Mutating a minibinder against triosephosphate isomerase

The target was triosephosphate isomerase from a Micrarchaeota archaeon.

Target sequence: MVIVLNLKTYQETISKALLFTDIASEVVEETGVRIVICPPAPFLKEAAERFSDVFAQHTDPYPPGAHTGSIPAELLKSLSVKGSLVNHSEKRISMEDIKRVLSHLHALTLETIVCAESPQEAAEIATLAPIHVAIEPPELIGSGKSVSTTKPEVITETVNKIKDSSNKVSILCGAGVSTKEDVKKALELGTDGILVASAFVKAQDPKSVLREFASVF

Starting binder sequence: MLSPEEEKTLKNKFMKDIRGKVDLAVQQGLISPNDEAALQALKLQLFMKNTAGLSPEVKAQGMAIFQKRAAARKAFLAEKEKEKEKEKQ

Predicted structure:
């Protein structure tokens, strides 16, 4: 059971990434609910000094070497980052590159959250044994309308395809989760957690919103 | 003298280390994840060990933060229990 906070690169993120990291730490201590925070790459080192469950927003499928501008898994490990999002709709990669990134991250004992846009893609990704798959239909990303309440069949189909497999893959409800009711529905449909962005980052009181989400778990 | 921001950062680094050690103890089966009293006792023990060489002022400030977080967690668990009882009605 986990809450994943994708900070993306909103103006609020640029201004407050480390404040958001401190909020996540406080809510973990107060609720006992696991929270993962994913700040932009320039904040990873300082965030990881403050909080344990800091993930990158993206990892490149390269070993260390001549890869100007890239973020290989070994760089994340050197910063004490604990995992990464992979294949988010805003930064999709090929299935072959997903496989390479997962291999690199897992060899370093780093945790993986691979995003999928459909139940079929989620099932394909699950065969690669990521730690988590986040189901995020692209038409609902950023809409404020949760997949759990708007298209619950997308969630139940994903759960059925993955939970019946031999792989122990955690399933996260992404896309549009914004209210306590959205979180409750996502868990009732059989997911293991949520992936949230603007509902946290753009909230008037992000700590209060995060505590409300945690209260469902 | 540390600024308020530097002081908060230092305390969060101590709590990160403590959480890591508590998680390891749970993973190794030394403490049940459901035994709240044992978890809080271990957190306090590690806090006292990690701060043993620090000034009394830093210890007192850290203890106040530790106690505030523990009280907030107790309140959260109590509120969650009340919500479960309402849902059964």
């Amino acid at each position: 059971m986990v809450i994943v906070l994708n900070l993306k690169t909103y103006q609020e993120t640029i201004s407050k990434a480390l404040l958001f990291t401190d909020i996540a730490s406080e809510v973990v201590e107060e609720t006992g609910v696991r929270i993962v925070i994913c700040p932009p790459a320039p904040f990873l080192k300082e965030a990881a000094e403050r909080f344990s469950d800091v993930f990158a927003q993206h990892t490149d499928p390269y070993p260390p070497g001549a890869h100007t501008g890239s973020i290989p898994a070994e760089l994340l490990k050197s910063l004490s980052v604990k995992g990464s999002l992979v294949n988010h709709s805003e930064k999709r990669i090929s299935m072959e590159d997903i496989k390479r990134v997962l291999s690199h991250l897992h060899a370093l004992t780093l945790e993986t959250i691979v995003c999928a846009e459909s139940p079929q893609e989620a099932a394909e990704i699950a065969t690669l044994a990521p730690i988590h798959v986040a189901i995020e239909p692209p038409e609902l990303i950023g809409s404020g309308k949760s997949v759990s309440t708007t298209k619950p069949e997308v969630i139940t189909e994903t759960v059925n395809k993955i939970k019946d497999s031999s792989n122990k893959v955690s399933i996260l409800c992404g896309a549009g989760v914004s209210t306590k009711e959205d979180v409750k529905k996502a868990l009732e449909l059989g997911t293991d957690g949520i992936l949230v962005a603007s509902a946290f980052v753009k909230a008037q009181d992000p700590k209060s919103v995060l505590r409300e989400f945690a209260s469902v778990f | 003298m540390l600024s308020p921001e530097e002081e908060k950062t230092l305390k969060n680094k101590f709590m990160k280390d403590i959480r890591g050690k508590v998680d390891l103890a749970v993973q190794q089966g030394l403490i049940s994840p459901n035994d709240e009293a044992a978890l809080q006792a271990l957190k306090l023990q590690l806090f006292m060990k990690n701060t043993a060489g620090l000034s009394p002022e830093v210890k007192a400030q850290g203890m106040a933060i530790f106690q505030k977080r523990a009280a907030a967690r107790k309140a959260f668990l109590a509120e969650k229990e009340k919500e479960k009882e309402k849902e059964k009605q």

All structures and outcomes described here were computed predictions, not measurements.

The first mutant carried K13R in the binder's helix 1, with A60E and Q67K in helix 3. The starting design had no reliable placement on the target, so its residues had no assignable contacts. The mutant was predicted to perform on par with it. It too could not be placed, and the start remained the current lead.

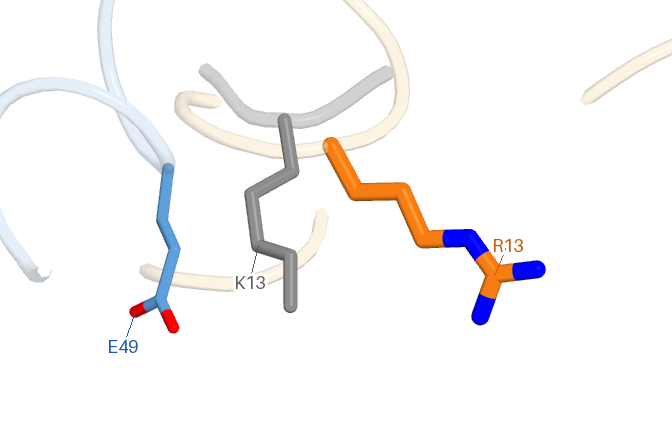
K13R with target E49, showing the old side chain in gray, the new in orange and the target in blue. Here and below, any dashes link polar atoms that lie close in one sampled model; the description keeps to bonds found in a majority of the models.

The second mutant combined K13R with L24A in helix 1 and V58E in helix 3, trimming one hydrophobic side chain and giving another position a charge. Computed binding was essentially unaltered. The binding geometry stayed uncertain, and the mutations were dropped.

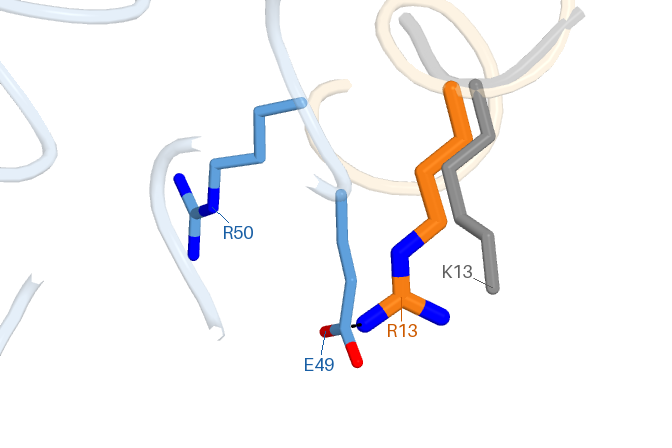
K13R with target E49 and R50.

A72I, R73M and F76I put aliphatic side chains along helix 3, removing a charge and an aromatic ring. In the model, they made the binder less sticky toward the target. No trustworthy contacts were available to explain why.

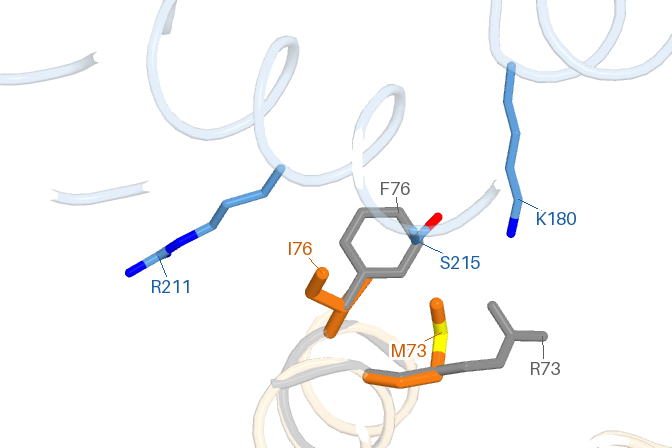
F76I and R73M with target K180, R211 and S215, the old binder overlaid on the new pose.

R19Y and K43T took positive charges from helices 1 and 2, while A72R added one to helix 3. This mutant was predicted to perform worse than the current lead. Its position on the target was again unresolved.

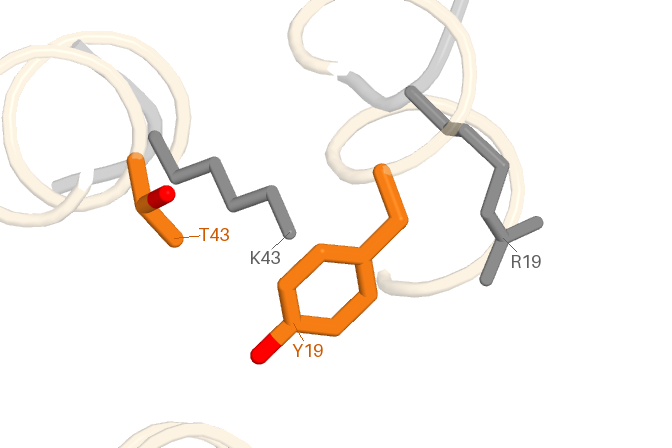
R19Y and K43T, the old binder overlaid on the new pose, with no target residue close enough to draw.

R19K kept a positive charge in helix 1, while F76S and K80M removed a ring and a charge from helix 3. The calculation gave weaker binding, with no dependable structure to suggest a cause.

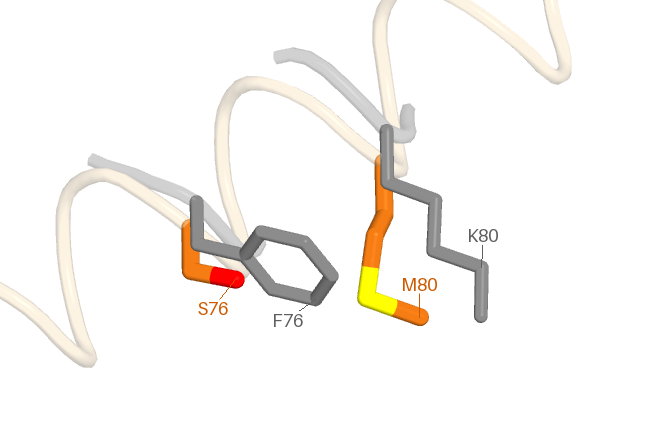
F76S and K80M, the old binder overlaid on the new pose, with no target residue within drawing range.

N12D added an acid to helix 1, and M15N and F76Q turned hydrophobic side chains into polar amides. Together they left the binder less sticky in the prediction. Lost hydrophobic surface may have mattered, but no contacts could confirm it.

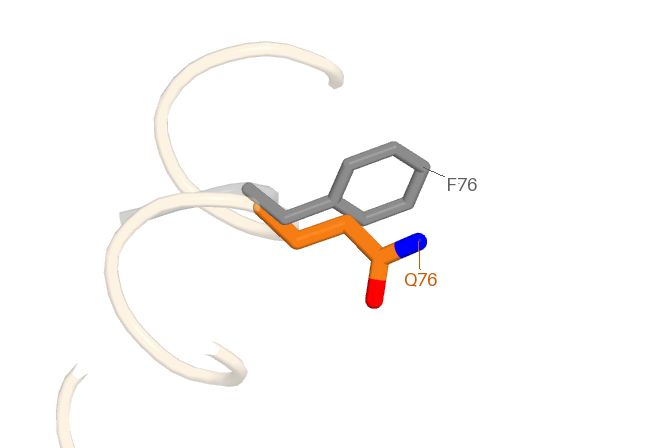
F76Q, the old binder overlaid on the new pose, with no target residue near enough to show.

M15R put a charge in helix 1, while G62A added a methyl group and F76Y a hydroxyl in helix 3. Predicted performance was worse than the current lead's. The complex remained too uncertain to interpret.

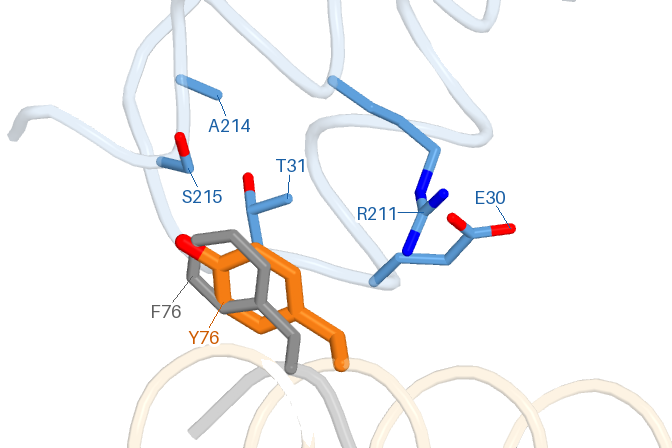
F76Y with target E30, T31, R211, A214 and S215.

K16I, R73L and K80Y replaced basic residues in helices 1 and 3 with uncharged, more hydrophobic ones. Binding was computed to be weaker. No reliable pose emerged to explain this, and the start was still the current lead.

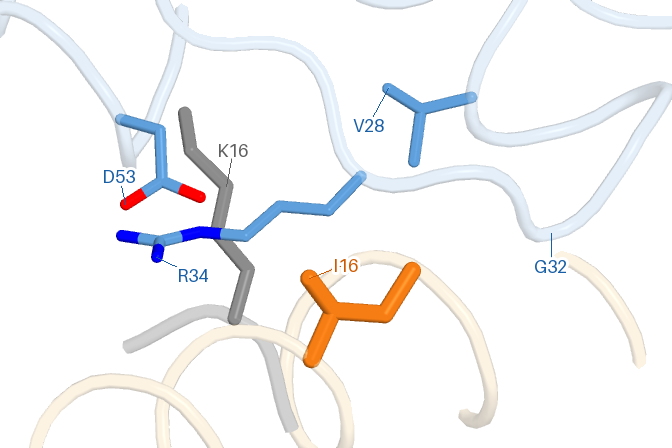
K16I with target V28, G32, R34 and D53, the old binder overlaid on the new pose.

N12Y and V22I enlarged side chains in helix 1, and Q40L replaced an amide in helix 2. None of the old residues had assignable contacts. In the model, these mutations made the binder stickier, and the mutant became the current lead.

The binder now had a defined pose. Its Y12 lay against target D22 and E26 and hydrogen-bonded to E26, while I22 and L40 made no consistent target contact. Tyrosine suits an acidic helix surface, since its ring can cover side-chain carbons while its hydroxyl donates to a carboxylate. Y12 was thus a plausible contributor, although the other two mutations could have acted through the binder's fold.

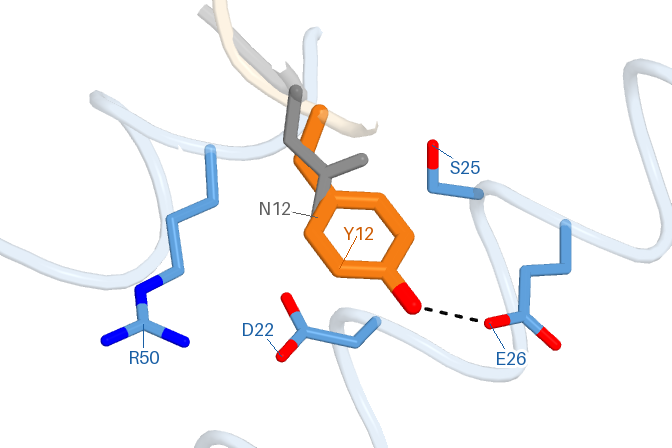
N12Y with target D22, S25, E26 and R50.

M15H, K16I and K80Y were made on this lead. Binder M15 had rested against target E29. K16 had hydrogen-bonded to the backbone of target A48 and lain against R50, F51 and S52, and binder K80 had bonded to the backbone of target F217. The mutant was predicted to perform far worse than the current lead and was discarded. It had no reliable pose. Losing the lysines' backbone bonds was a likely cause, as an isoleucine side chain cannot donate a hydrogen bond and tyrosine has a different shape, but M15H could also have contributed.

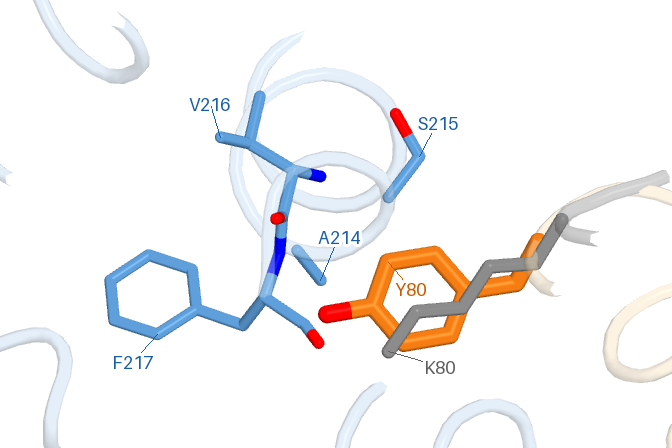
K80Y with target A214, S215, V216 and F217, the mutant overlaid on the earlier pose.

Next came K13R, S32K and A72V. Binder K13 had only grazed target E49, S32 sat in a binder loop without a steady target contact, and A72 had touched target E30. The computed result was much tighter binding, and all three mutations passed into the current lead.

V72 still lay against target E30, K32 made no lasting contact, and R13 sat near the like-charged target R50. Binder R73 also moved its hydrogen bond from the backbone of target T31 to that of E29. Valine may have filled the space beside E30 better than alanine, but these contacts did not readily explain so large a gain, and no mutation was tested alone.

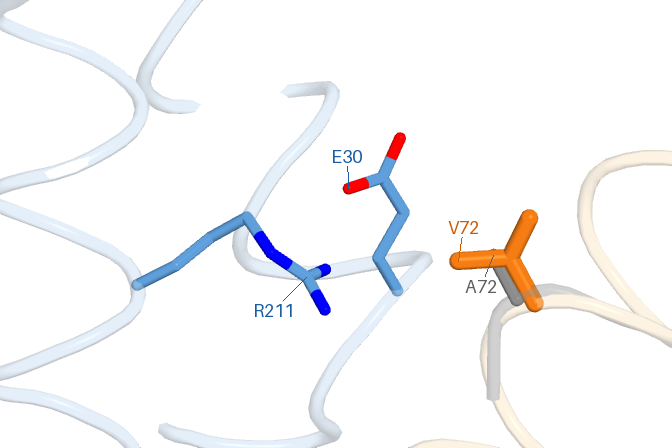
A72V with target E30 and R211.

K16M, R73G and F76I followed. Binder K16 had held the target's A48 backbone and lain along R50, F51 and S52. Binder R73 had bonded to the target's E29 backbone and touched E30, while F76 had covered target T31, A214 and S215. The mutations made the modelled binder far less sticky and were rejected. The pose became uncertain. Neither methionine nor glycine offers a side-chain donor, glycine tends to loosen helices, and isoleucine lacks a broad ring, so several losses may have added up.

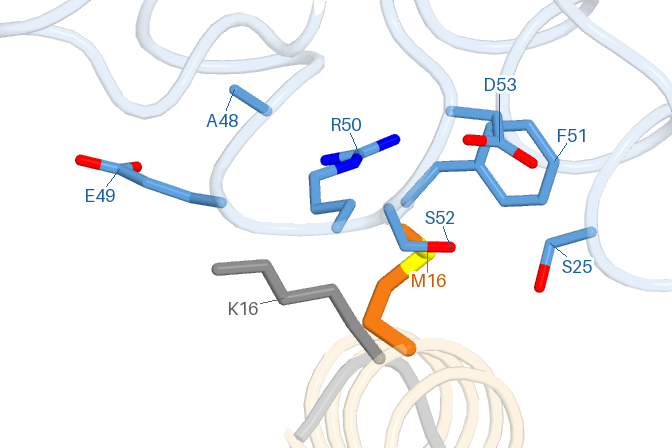
K16M with target A48, R50, F51 and S52, the mutant overlaid on the earlier pose.

Another mutant combined K11Y, Y12N and V72L. Binder K11 had just brushed target S25. Y12 had lain against target D22, E26 and R50, with a hydrogen bond to E26, and V72 had touched target E30. Predicted performance fell below that of the current lead, which was kept.

Y11 touched and hydrogen-bonded to target E29, L72 still met target E30, and N12 only skimmed target D22, S25 and R50. Binder K8 left target R50, both K8 and binder R69 formed salt bridges with target E26, and binder R19 lost its bridge to target E29. The new interactions apparently did not make up for those lost at Y12 and R19, though a poorer fit of leucine was also possible.

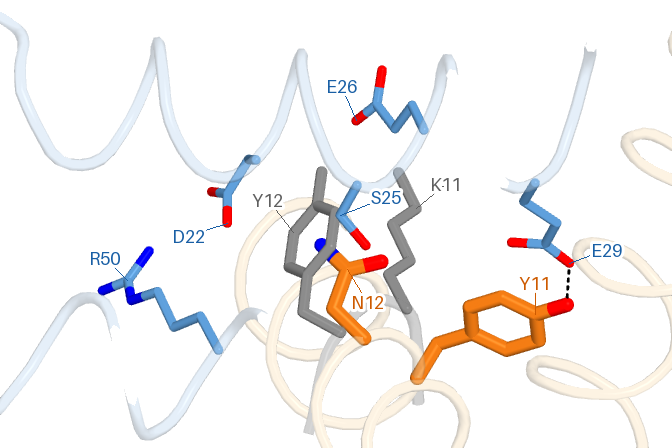
Y12N and K11Y with target D22, S25, E26, E29 and R50.

Y12N was then joined by R13K and M15F. In the current lead, Y12 spanned target D22, E26 and R50, R13 lay near target R50, and M15 rested on target E29. Computed binding was much weaker, and the mutant, which could not be placed reliably, was dropped. The preceding mutant had kept a pose with N12, so that mutation was probably not the whole story. A rigid phenylalanine may have fitted poorly, R13 may have mattered, or Y11 may have cushioned the earlier loss.

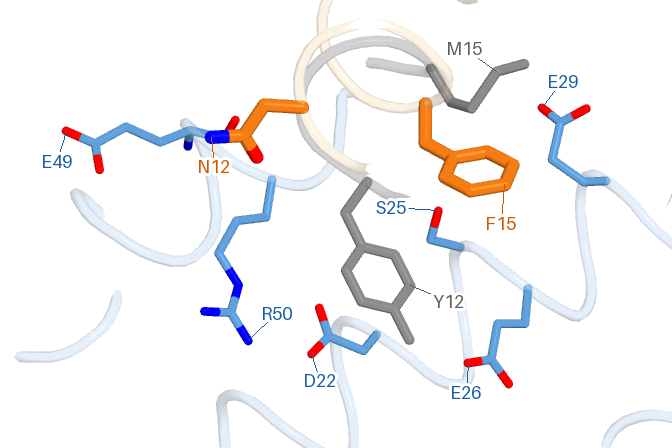
Y12N and M15F with target D22, E26, E29 and R50, the mutant overlaid on the earlier pose.

R13H, V72W and F76V changed the arginine near target R50, the valine on target E30 and the ring over target T31, A214 and S215. They rendered the binder far less sticky in the prediction and were not kept. No dependable pose remained. Tryptophan may have been too bulky at position 72, and valine too short at position 76.

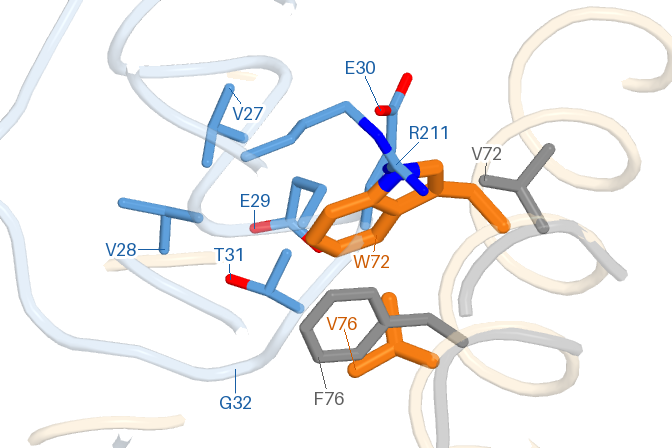
V72W and F76V with target E29, E30, T31 and R211, the mutant overlaid on the earlier pose.

K8R, R13M and K43R altered three basic residues. Binder K8 had touched target R50, R13 had sat near the same positive charge, and K43 had formed a salt bridge with target E29. The mutant was predicted to perform far worse than the current lead. Its placement was uncertain, so contacts gave no explanation. Arginine's broader head may have crowded target R50 or disturbed the bridge, or R13 may have helped despite its charge.

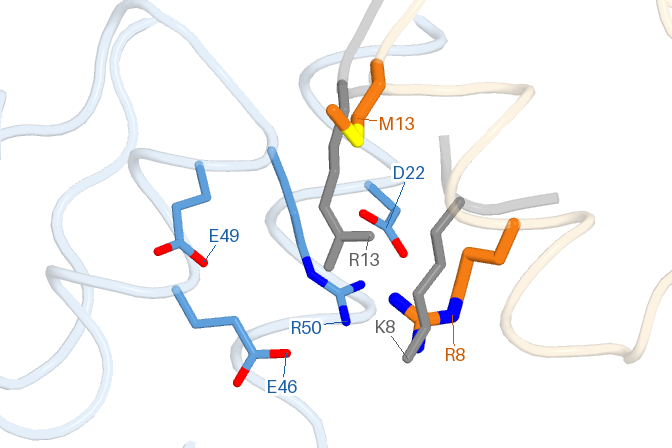
K8R and R13M with target D22, E46, E49 and R50.

The best design was therefore the K13R, S32K and A72V mutant, which also carried N12Y, V22I and Q40L. It had a confidently modelled interface and was predicted to bind far better than the start.

Final binder sequence: MLSPEEEKTLKYRFMKDIRGKIDLAVQQGLIKPNDEAALLALKLQLFMKNTAGLSPEVKAQGMAIFQKRAAVRKAFLAEKEKEKEKEKQ

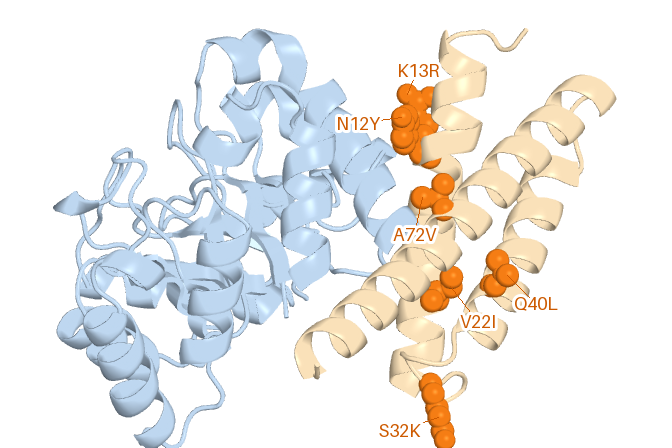
The final complex, with the target pale blue, the binder pale orange and side chains that differ from the start as orange spheres.

The predictions favored a binder that met the target's acidic helix with both packing and positive charge. This meant a tyrosine at position 12 against target D22 and E26, and a flexible M15 with basic R19 and K43 around target E29. Long hydrogen-bond donors at binder positions 16, 73 and 80 reached the target backbone at A48, E29 and F217, respectively. Helix 3 also supplied a compact hydrophobic residue at 72 against target E30 and an aromatic ring at 76 over target T31, A214 and S215. Binder E83 and E87, never mutated, formed salt bridges with target K180 and K184.

The predictions disfavored mutants that removed the rings at 12 or 76, made the backbone-binding residues hydrophobic, replaced M15 or went larger than valine at 72. Changing R13 also accompanied large losses, even when the other mutations were only lysine-to-arginine swaps at 8 and 43. Because mutations always came in groups, each of these preferences remained an inference.